# A nanobody against a DUF1059 protein, worked one variant at a time

The target is a bacterial DUF1059 domain-containing protein; the binder is a nanobody, numbered sequentially along its chain.

Target sequence: MARQYIDCREFPSDSRCTVAISADSQEELMEAAVQHAVAVHGAKDTLEFREEVRRSMHAGTPPLKVA

Starting nanobody: QVKLQESGGGLVQPGESLTLSCAVSVRSSIIIGEGWYRQAPGKQREMVASIDFYYRPKYLDSVKGRFTVSRDNTKNTVKLQMNSLKPEDTAIYYCNAVLRYDYVSSDYWGQGTQVTVSS

Predicted structure:
């Protein structure tokens, strides 16, 4: 399976979060990302939010640096 | 091509309500924020309400409790419910969307819709 990631550095927030989460399955990645967003960013775990998380997943490895 | 189209403005009496709607036409880009700004004659454009990627709203202090911003992800629409309208809310209201592509963000703006609250 292709490894995927989601990277908080893509999304502006007051906390300026730099966490990136990677996993080999979308299911593992989704649960980790949603739990992080709920606990750290005040998100609500809804189907609408989960769809935004899914659309934000990238194949491969998070870049070491972002602009 | 990103396009924003506002609707729902008009003329109302003080205390009445209006719902503004903004359709956001976007493909392949991530919307990381959406919001409403307003500009009255002779004043600077000011943020009225915004909603971020996590669906968290922020409001201008003077509209808190009266205005509610919401996002309908199935229709790519952001709405502003404006209750208890006052003459000082009279302005052109602009829809804004912030899109992220490859860690670079850009703002996009609609043409504006007039809201007039009679005195």
């Amino acid at each position: 399976m292709a490894r995927q990631y989601i990277d908080c550095r893509e999304f502006p927030s007051d906390s300026r979060c730099t966490v990136a989460i990677s996993a080999d399955s979308q299911e593992e990645l989704m649960e980790a990302a949603v739990q992080h967003a709920v606990a750290v960013h005040g998100a609500k775990d809804t189907l609408e939010f989960r769809e935004e998380v899914r659309r934000s997943m990238h194949a491969g490895t998070p870049p070491l640096k972002v602009a | 091509q990103v396009k924003l189209q506002e609707s729902g403005g008009g003329l109302v009496q003080p205390g009445e309500s209006l719902t503004l709607s903004c359709a956001v036409s976007v493909r392949s880009s991530i919307i990381i924020g959406e919001g409403w700004y307003r500009q009255a004659p002779g004043k600077q454009r000011e943020m009225v309400a915004s909603i971020d990627f996590y669906y968290r709203p922020k409001y201008l202090d003077s509209v808190k409790g009266r205005f509610t911003v919401s996002r309908d992800n199935t229709k790519n629409t952001v709405k502003l419910q404006m209750n208890s309208l006052k003459p000082e809310d009279t302005a052109i209201y602009y829809c804004n969307a912030v899109l992220r592509y490859d860690y670079v963000s850009s703002d996009y703006w609609g043409q504006g819709t007039q809201v007039t609250v009679s005195s």

All structures and outcomes here are computed, not measured: each reported effect rests on a structure prediction model's own score for the interface. Whether any of these designs really binds is unknown.

The starting nanobody is modelled over a mixed surface. On the target, F11, P12, A37, F49, P63 and V66 offer nonpolar contact, while D7, E10, D14 and E52 add negative charge. The binder's CDR2 supplies F53, Y54, Y55 and R56, its CDR3 brings R100 and Y103, and its CDR1 brings I30 and I32. The starting design is the first template, and a variant replaces it only if the calculation prefers that variant.

## 1. F53L

What happens when the CDR2 phenylalanine at position 53 becomes leucine? The variant scores far below the template, which stays as it was. In the template, binder F53 packs on target F11, F49 and E52. With L53 the model settles on no reliable placement, so no new contacts can be read. Leucine is nonpolar too, but it lacks an aromatic ring, and that is probably what this spot misses.

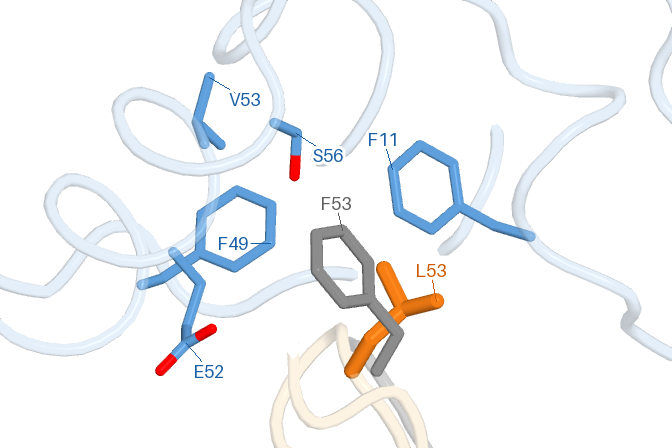
F53L with the old side chain in gray, the new one in orange and target residues, including F11, F49 and E52, in blue. Dashes in these pictures mark polar contacts in a single prediction; the text goes by what most predictions agree on, which may be fewer bonds.

## 2. Y103V

Can valine stand in for the CDR3 tyrosine at position 103? The calculation disfavors it, and the template is kept. Binder Y103 hydrogen-bonds to target D7 and packs on D7, R9, E10, P63 and V66. The V103 variant has no dependable pose to compare. Valine's side chain is smaller and cannot hydrogen-bond, which likely explains the loss.

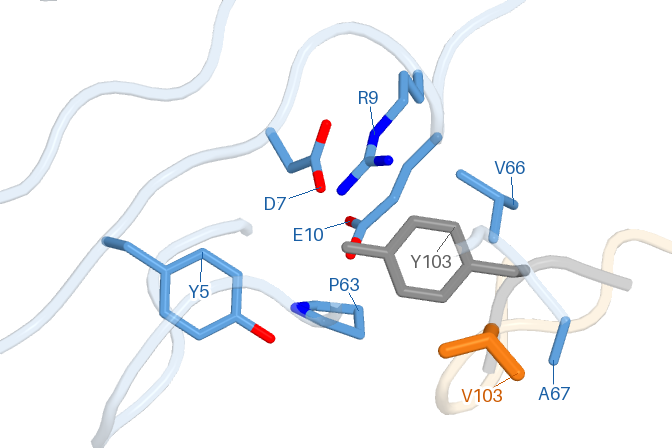
Y103V beside target residues D7, R9, E10, P63 and V66.

## 3. F53W, Y54Q, Y55R, R56K

How does the template respond when four neighboring CDR2 residues change together? It scores much better than this variant and remains in place. Before the change, binder F53, Y54 and Y55 all pack on target F49, and R56 hydrogen-bonds to the backbone of H41. The variant's own pose is too uncertain to interpret. Polar Q54 and charged R55 seem poor matches for nonpolar F49, but the four substitutions cannot be judged separately.

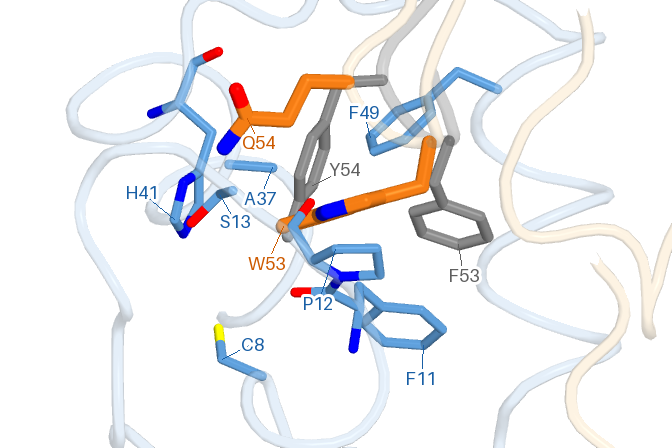
F53W and Y54Q laid onto the earlier design's pose, near target F11, A37, H41 and F49.

## 4. Y55E

What does a glutamate do at position 55 in CDR2, with nothing else altered? It is strongly disfavored by the calculation, and the template does not change. Binder Y55 packs on target F49; for E55, the model offers no trustworthy arrangement. A negatively charged side chain is likely a poor replacement for an aromatic one against a phenylalanine.

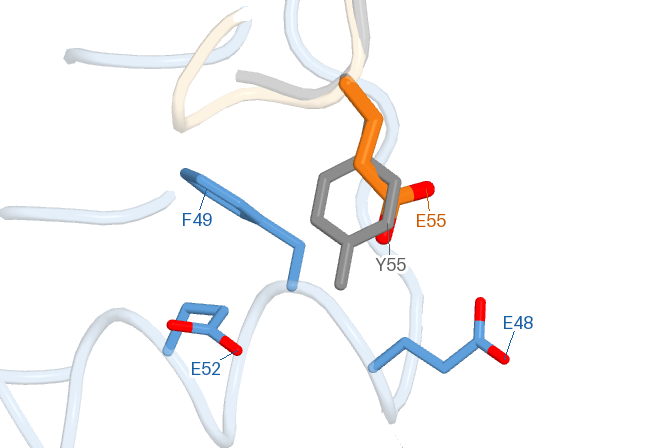
Y55E laid onto the earlier design's pose, with target E48, F49 and E52.

## 5. S29E, Y54N, Y55N

Would the interface accept a glutamate at 29 in CDR1 and asparagines at 54 and 55 in CDR2? This variant falls far below the template, which carries on unaltered. Binder S29 makes only marginal contact with target R55, whereas Y54 and Y55 both pack on F49. The variant's placement is unresolved. Replacing two aromatic rings with small polar side chains plausibly costs nonpolar contact, though the share of each substitution is unknown.

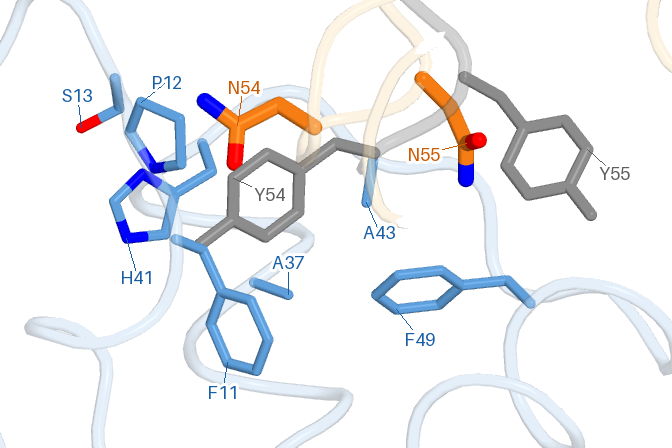
Y54N and Y55N laid onto the earlier design's pose, near target A37, H41, A43 and F49.

## 6. R56W

Position 56 holds an arginine just after the CDR2 aromatic run; does tryptophan suit it? The calculation places R56W far below the template, so arginine stays. Binder R56 packs on target H41 and G42, and its side chain hydrogen-bonds to the backbone of H41. No convincing pose emerges for W56. Perhaps a bulky, uncharged ring system cannot do the work of arginine's long, charged chain.

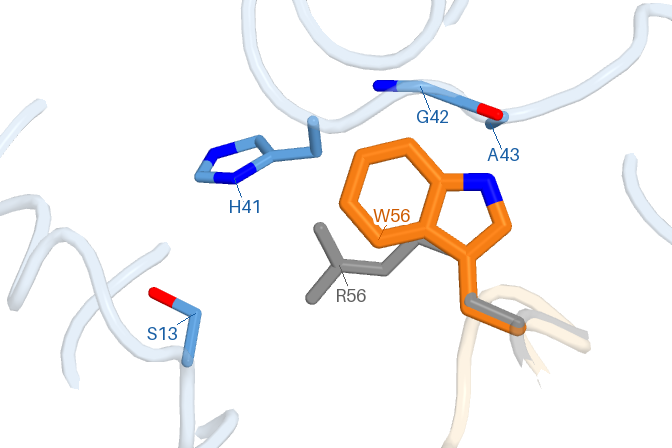
R56W laid onto the earlier design's pose, with target H41, G42 and A43.

## 7. I30L, Y55F, R56S, Y103P

What if CDR1, CDR2 and CDR3 all change at once? The combination scores far below the template, and none of it is retained. In the template, binder I30 packs on target S56, Y55 on F49 and R56 on H41 and G42, while Y103 hydrogen-bonds to D7. The variant cannot be positioned with confidence. Proline's side chain cannot replace that hydrogen bond, a likely contributor, but the individual costs remain mixed.

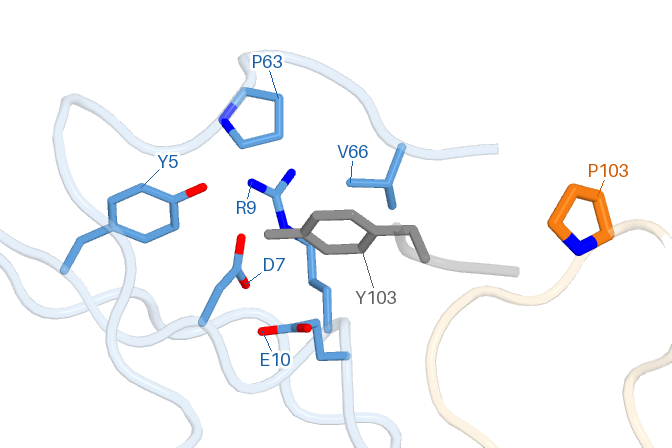
Y103P laid onto the earlier design's pose, near target D7, E10, P63 and V66.

## 8. F53W, Y54I, Y55E, R100P

How does another mixed set fare, with three CDR2 changes and a proline at position 100 in CDR3? Again the calculation strongly favors the template, which is kept. The binder's F53, Y54 and Y55 all pack on target F49, while R100 packs on E10 and hydrogen-bonds to its backbone. Nothing firm can be said about where the variant sits. Y55E is heavily disfavored on its own, so it may contribute here; the other three substitutions are not isolated.

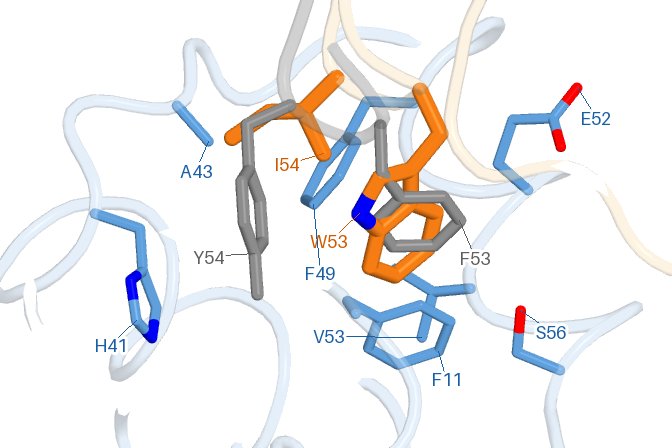
F53W and Y54I laid onto the earlier design's pose, around target F11, H41, A43 and F49.

## 9. R100T

What changes when the CDR3 arginine at position 100 alone becomes threonine? R100T scores above the template and becomes the new one, so T100 is carried forward. The binder's R100 packs on target E10 and hydrogen-bonds to its backbone; T100 only grazes E10. The predicted gain comes with fewer visible contacts, and they do not explain it.

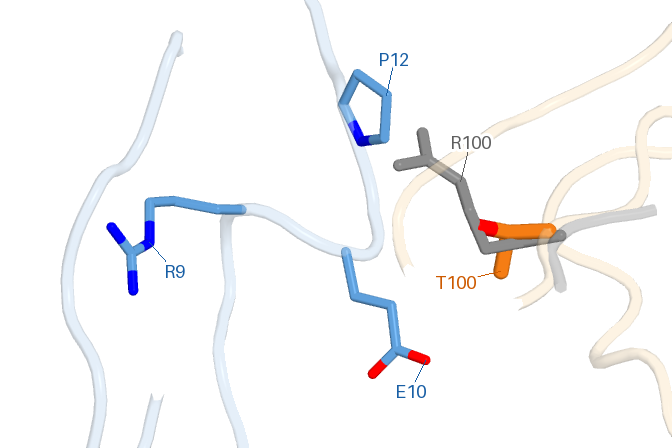
R100T near target residues R9, E10 and P12.

## 10. I32M, F53I, Y54N

With T100 in place, can CDR1 take a methionine while CDR2 takes an isoleucine and an asparagine? The variant is far less favored than the template, which holds. Binder I32 packs on target F11 and P12, F53 on F11, F49 and E52, and Y54 on A37, H41, A43 and F49. The replacement side chains have no confidently modelled positions. Losing two aromatic rings is a plausible cost, but this set does not show which loss matters more.

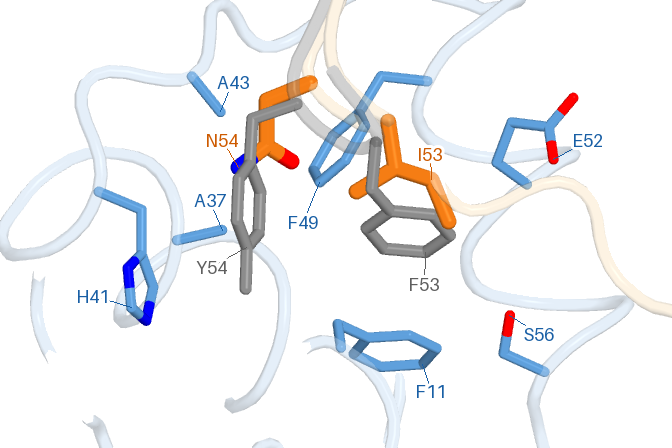
F53I and Y54N laid onto the earlier design's pose, with target F11, A37, H41 and F49.

## 11. I30L, F53W, Y54S

Does a larger ring at position 53 work beside a serine at 54 and, in CDR1, a leucine at 30? The variant scores far below the template, which is not replaced. In this template, binder I30 packs on target F11 and S56, and F53 and Y54 share F49. The variant's interface is not reliably defined. Small, polar serine probably fills Y54's nonpolar surroundings poorly; the effect of W53 cannot be separated from it.

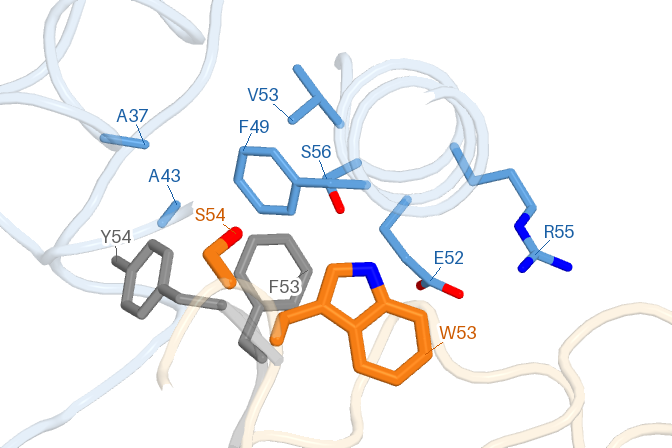
F53W and Y54S laid onto the earlier design's pose, near target A37, A43, F49 and E52.

## 12. F53S, R56N, T100M, Y103W

What follows from replacing two CDR2 residues and two CDR3 residues together? The calculation disfavors this variant by a wide margin, leaving the template intact. Binder F53 packs on target F11, F49 and E52, R56 hydrogen-bonds to the backbone of H41, and Y103 hydrogen-bonds to D7, while T100 has little contact. The model cannot place the variant securely. Small, polar S53 is an unlikely substitute for an aromatic ring, but no single substitution can be blamed.

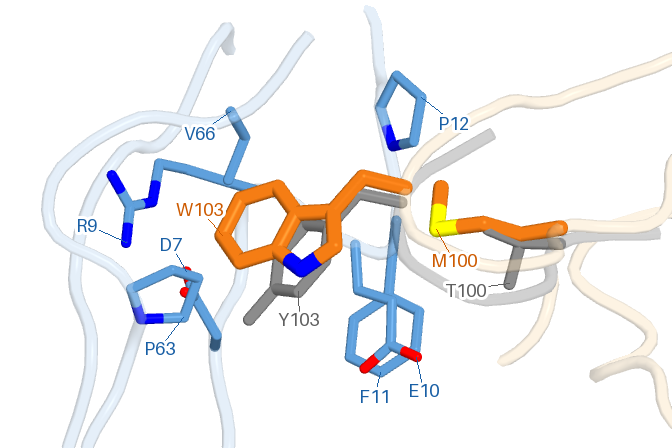
T100M and Y103W laid onto the earlier design's pose, with target D7, E10, P12 and P63.

## 13. G33E, T100R, V104R, S105E

If arginine returns to position 100 alongside charged residues at 33 in CDR1 and at 104 and 105 in CDR3, does the score rise? No: the variant scores below the template, and T100 stays. Here the pose is readable. Binder R100 packs on target E10 and P12 and hydrogen-bonds to the E10 backbone. E105 barely reaches P12, and positions 33 and 104 have no steady target contact before or after. The added contacts do not explain the lower score, though it agrees with the earlier preference for T100 over R100.

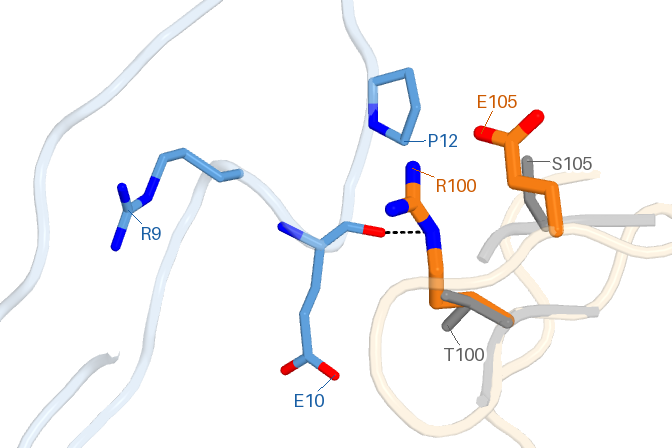
T100R and S105E near target residues R9, E10 and P12.

## 14. Y55F, T100R, Y101E

Could arginine at 100 fare better with F55 in CDR2 and E101 in CDR3 as partners? This variant also ranks below the template, which is retained. Binder Y55 packs on target E48, F49 and E52; F55 keeps the first two but loses E52. R100 packs on E10 and F11 and forms a salt bridge with E10, while position 101 lacks steady contact in both designs. Even that salt bridge brings no predicted net gain, and the contacts do not settle which substitution is responsible.

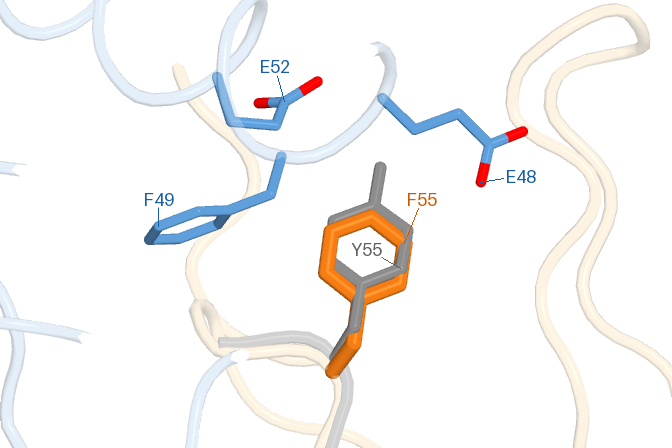
Y55F with target residues E48, F49 and E52.

## 15. Y54W, Y55W, Y101E, S105Y

What do two tryptophans in CDR2 do together with E101 and Y105 in CDR3? The calculation favors the set, and all four substitutions enter the template. Binder W54 keeps target A37, H41 and F49, gives up A43, and adds C8, F11 and a hydrogen bond to H41. W55 retains E48 and F49 but not E52. Y105, where serine had no steady contact, packs on E10 and P12 and hydrogen-bonds to the E10 backbone; E101 just touches E10. Larger aromatic surfaces probably help, but the gain belongs to the set.

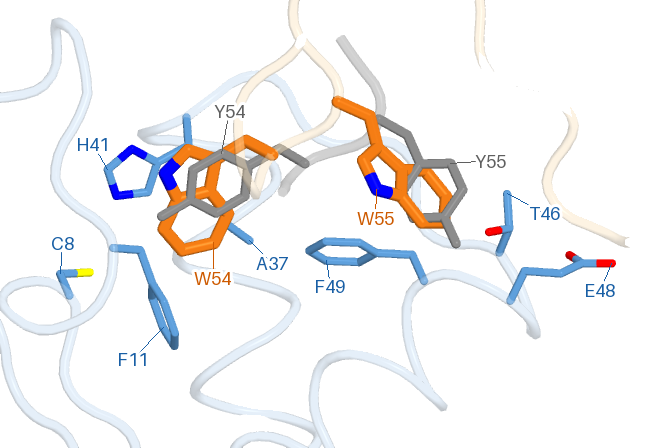
Y54W and Y55W around target C8, F11, A37, H41, E48 and F49.

## 16. S28D, G33E, E34D

Can three CDR1 substitutions, each placing an acidic residue, alter the result? The variant scores above the template, so D28, E33 and D34 are adopted. Binder D28 touches target R55 only lightly, as S28 did, and positions 33 and 34 have no steady target contact. Elsewhere, F53 regains F49, W55 regains E52, and R56 forms a salt bridge with D14, while W54 loses its hydrogen bond to H41. D28's negative charge may suit positive R55, but these contacts do not show which substitution produces the gain.

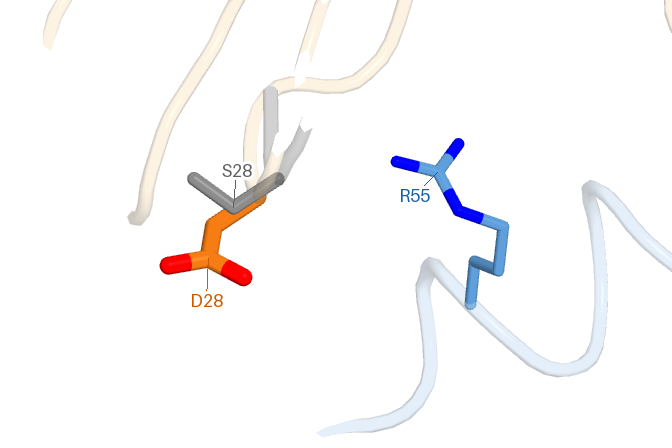
S28D beside target residue R55.

## What this target wants from a binder

The last template is the best design overall, and the calculation places it far above the starting nanobody.

Final nanobody: QVKLQESGGGLVQPGESLTLSCAVSVRDSIIIEDGWYRQAPGKQREMVASIDFWWRPKYLDSVKGRFTVSRDNTKNTVKLQMNSLKPEDTAIYYCNAVLTEDYVYSDYWGQGTQVTVSS

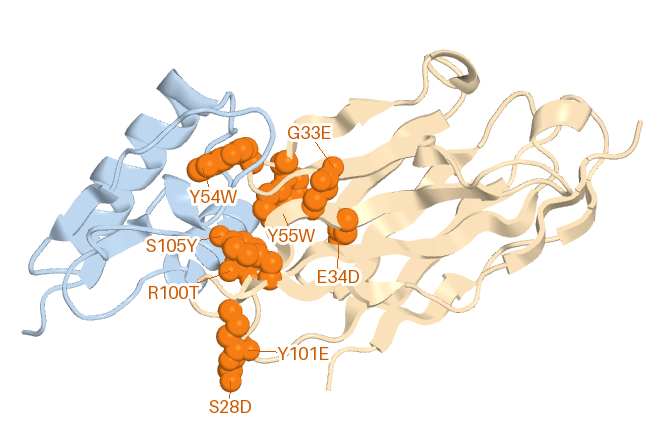
The whole final complex, with the target in pale blue, the binder in pale orange and side chains that differ from the start as orange spheres.

The predictions favor an aromatic CDR2 surface against target F11, A37, H41 and F49. Position 53 is best left as phenylalanine: leucine alone is strongly disfavored, and tryptophan, isoleucine and serine appear only in disfavored sets. Position 54 appears to want a large aromatic side chain. Tryptophan belongs to a favored set, while glutamine, asparagine, isoleucine and serine occur only in disfavored ones. Position 55 also accepts tryptophan in that favored set, but glutamate alone is a poor choice. Phenylalanine there remains unresolved, because it was never tested by itself.

Arginine suits position 56, where it hydrogen-bonds to the backbone of target H41 and, in the final model, pairs with D14. Tryptophan alone is strongly disfavored, and lysine, serine and asparagine have no favorable example. In CDR3, tyrosine at 103 serves target D7 and the nearby nonpolar residues; valine alone scores lower, and proline and tryptophan appear only in disfavored sets.

Position 100 carries a caution: threonine is preferred to arginine even though arginine makes more contacts, so adding contacts or a salt bridge is no guarantee of a better predicted interface. Tyrosine at 105 looks useful against target E10 and P12, but its support comes from a combined change. So does the support for the acidic CDR1 residues, which should be treated as a set until each is tested alone.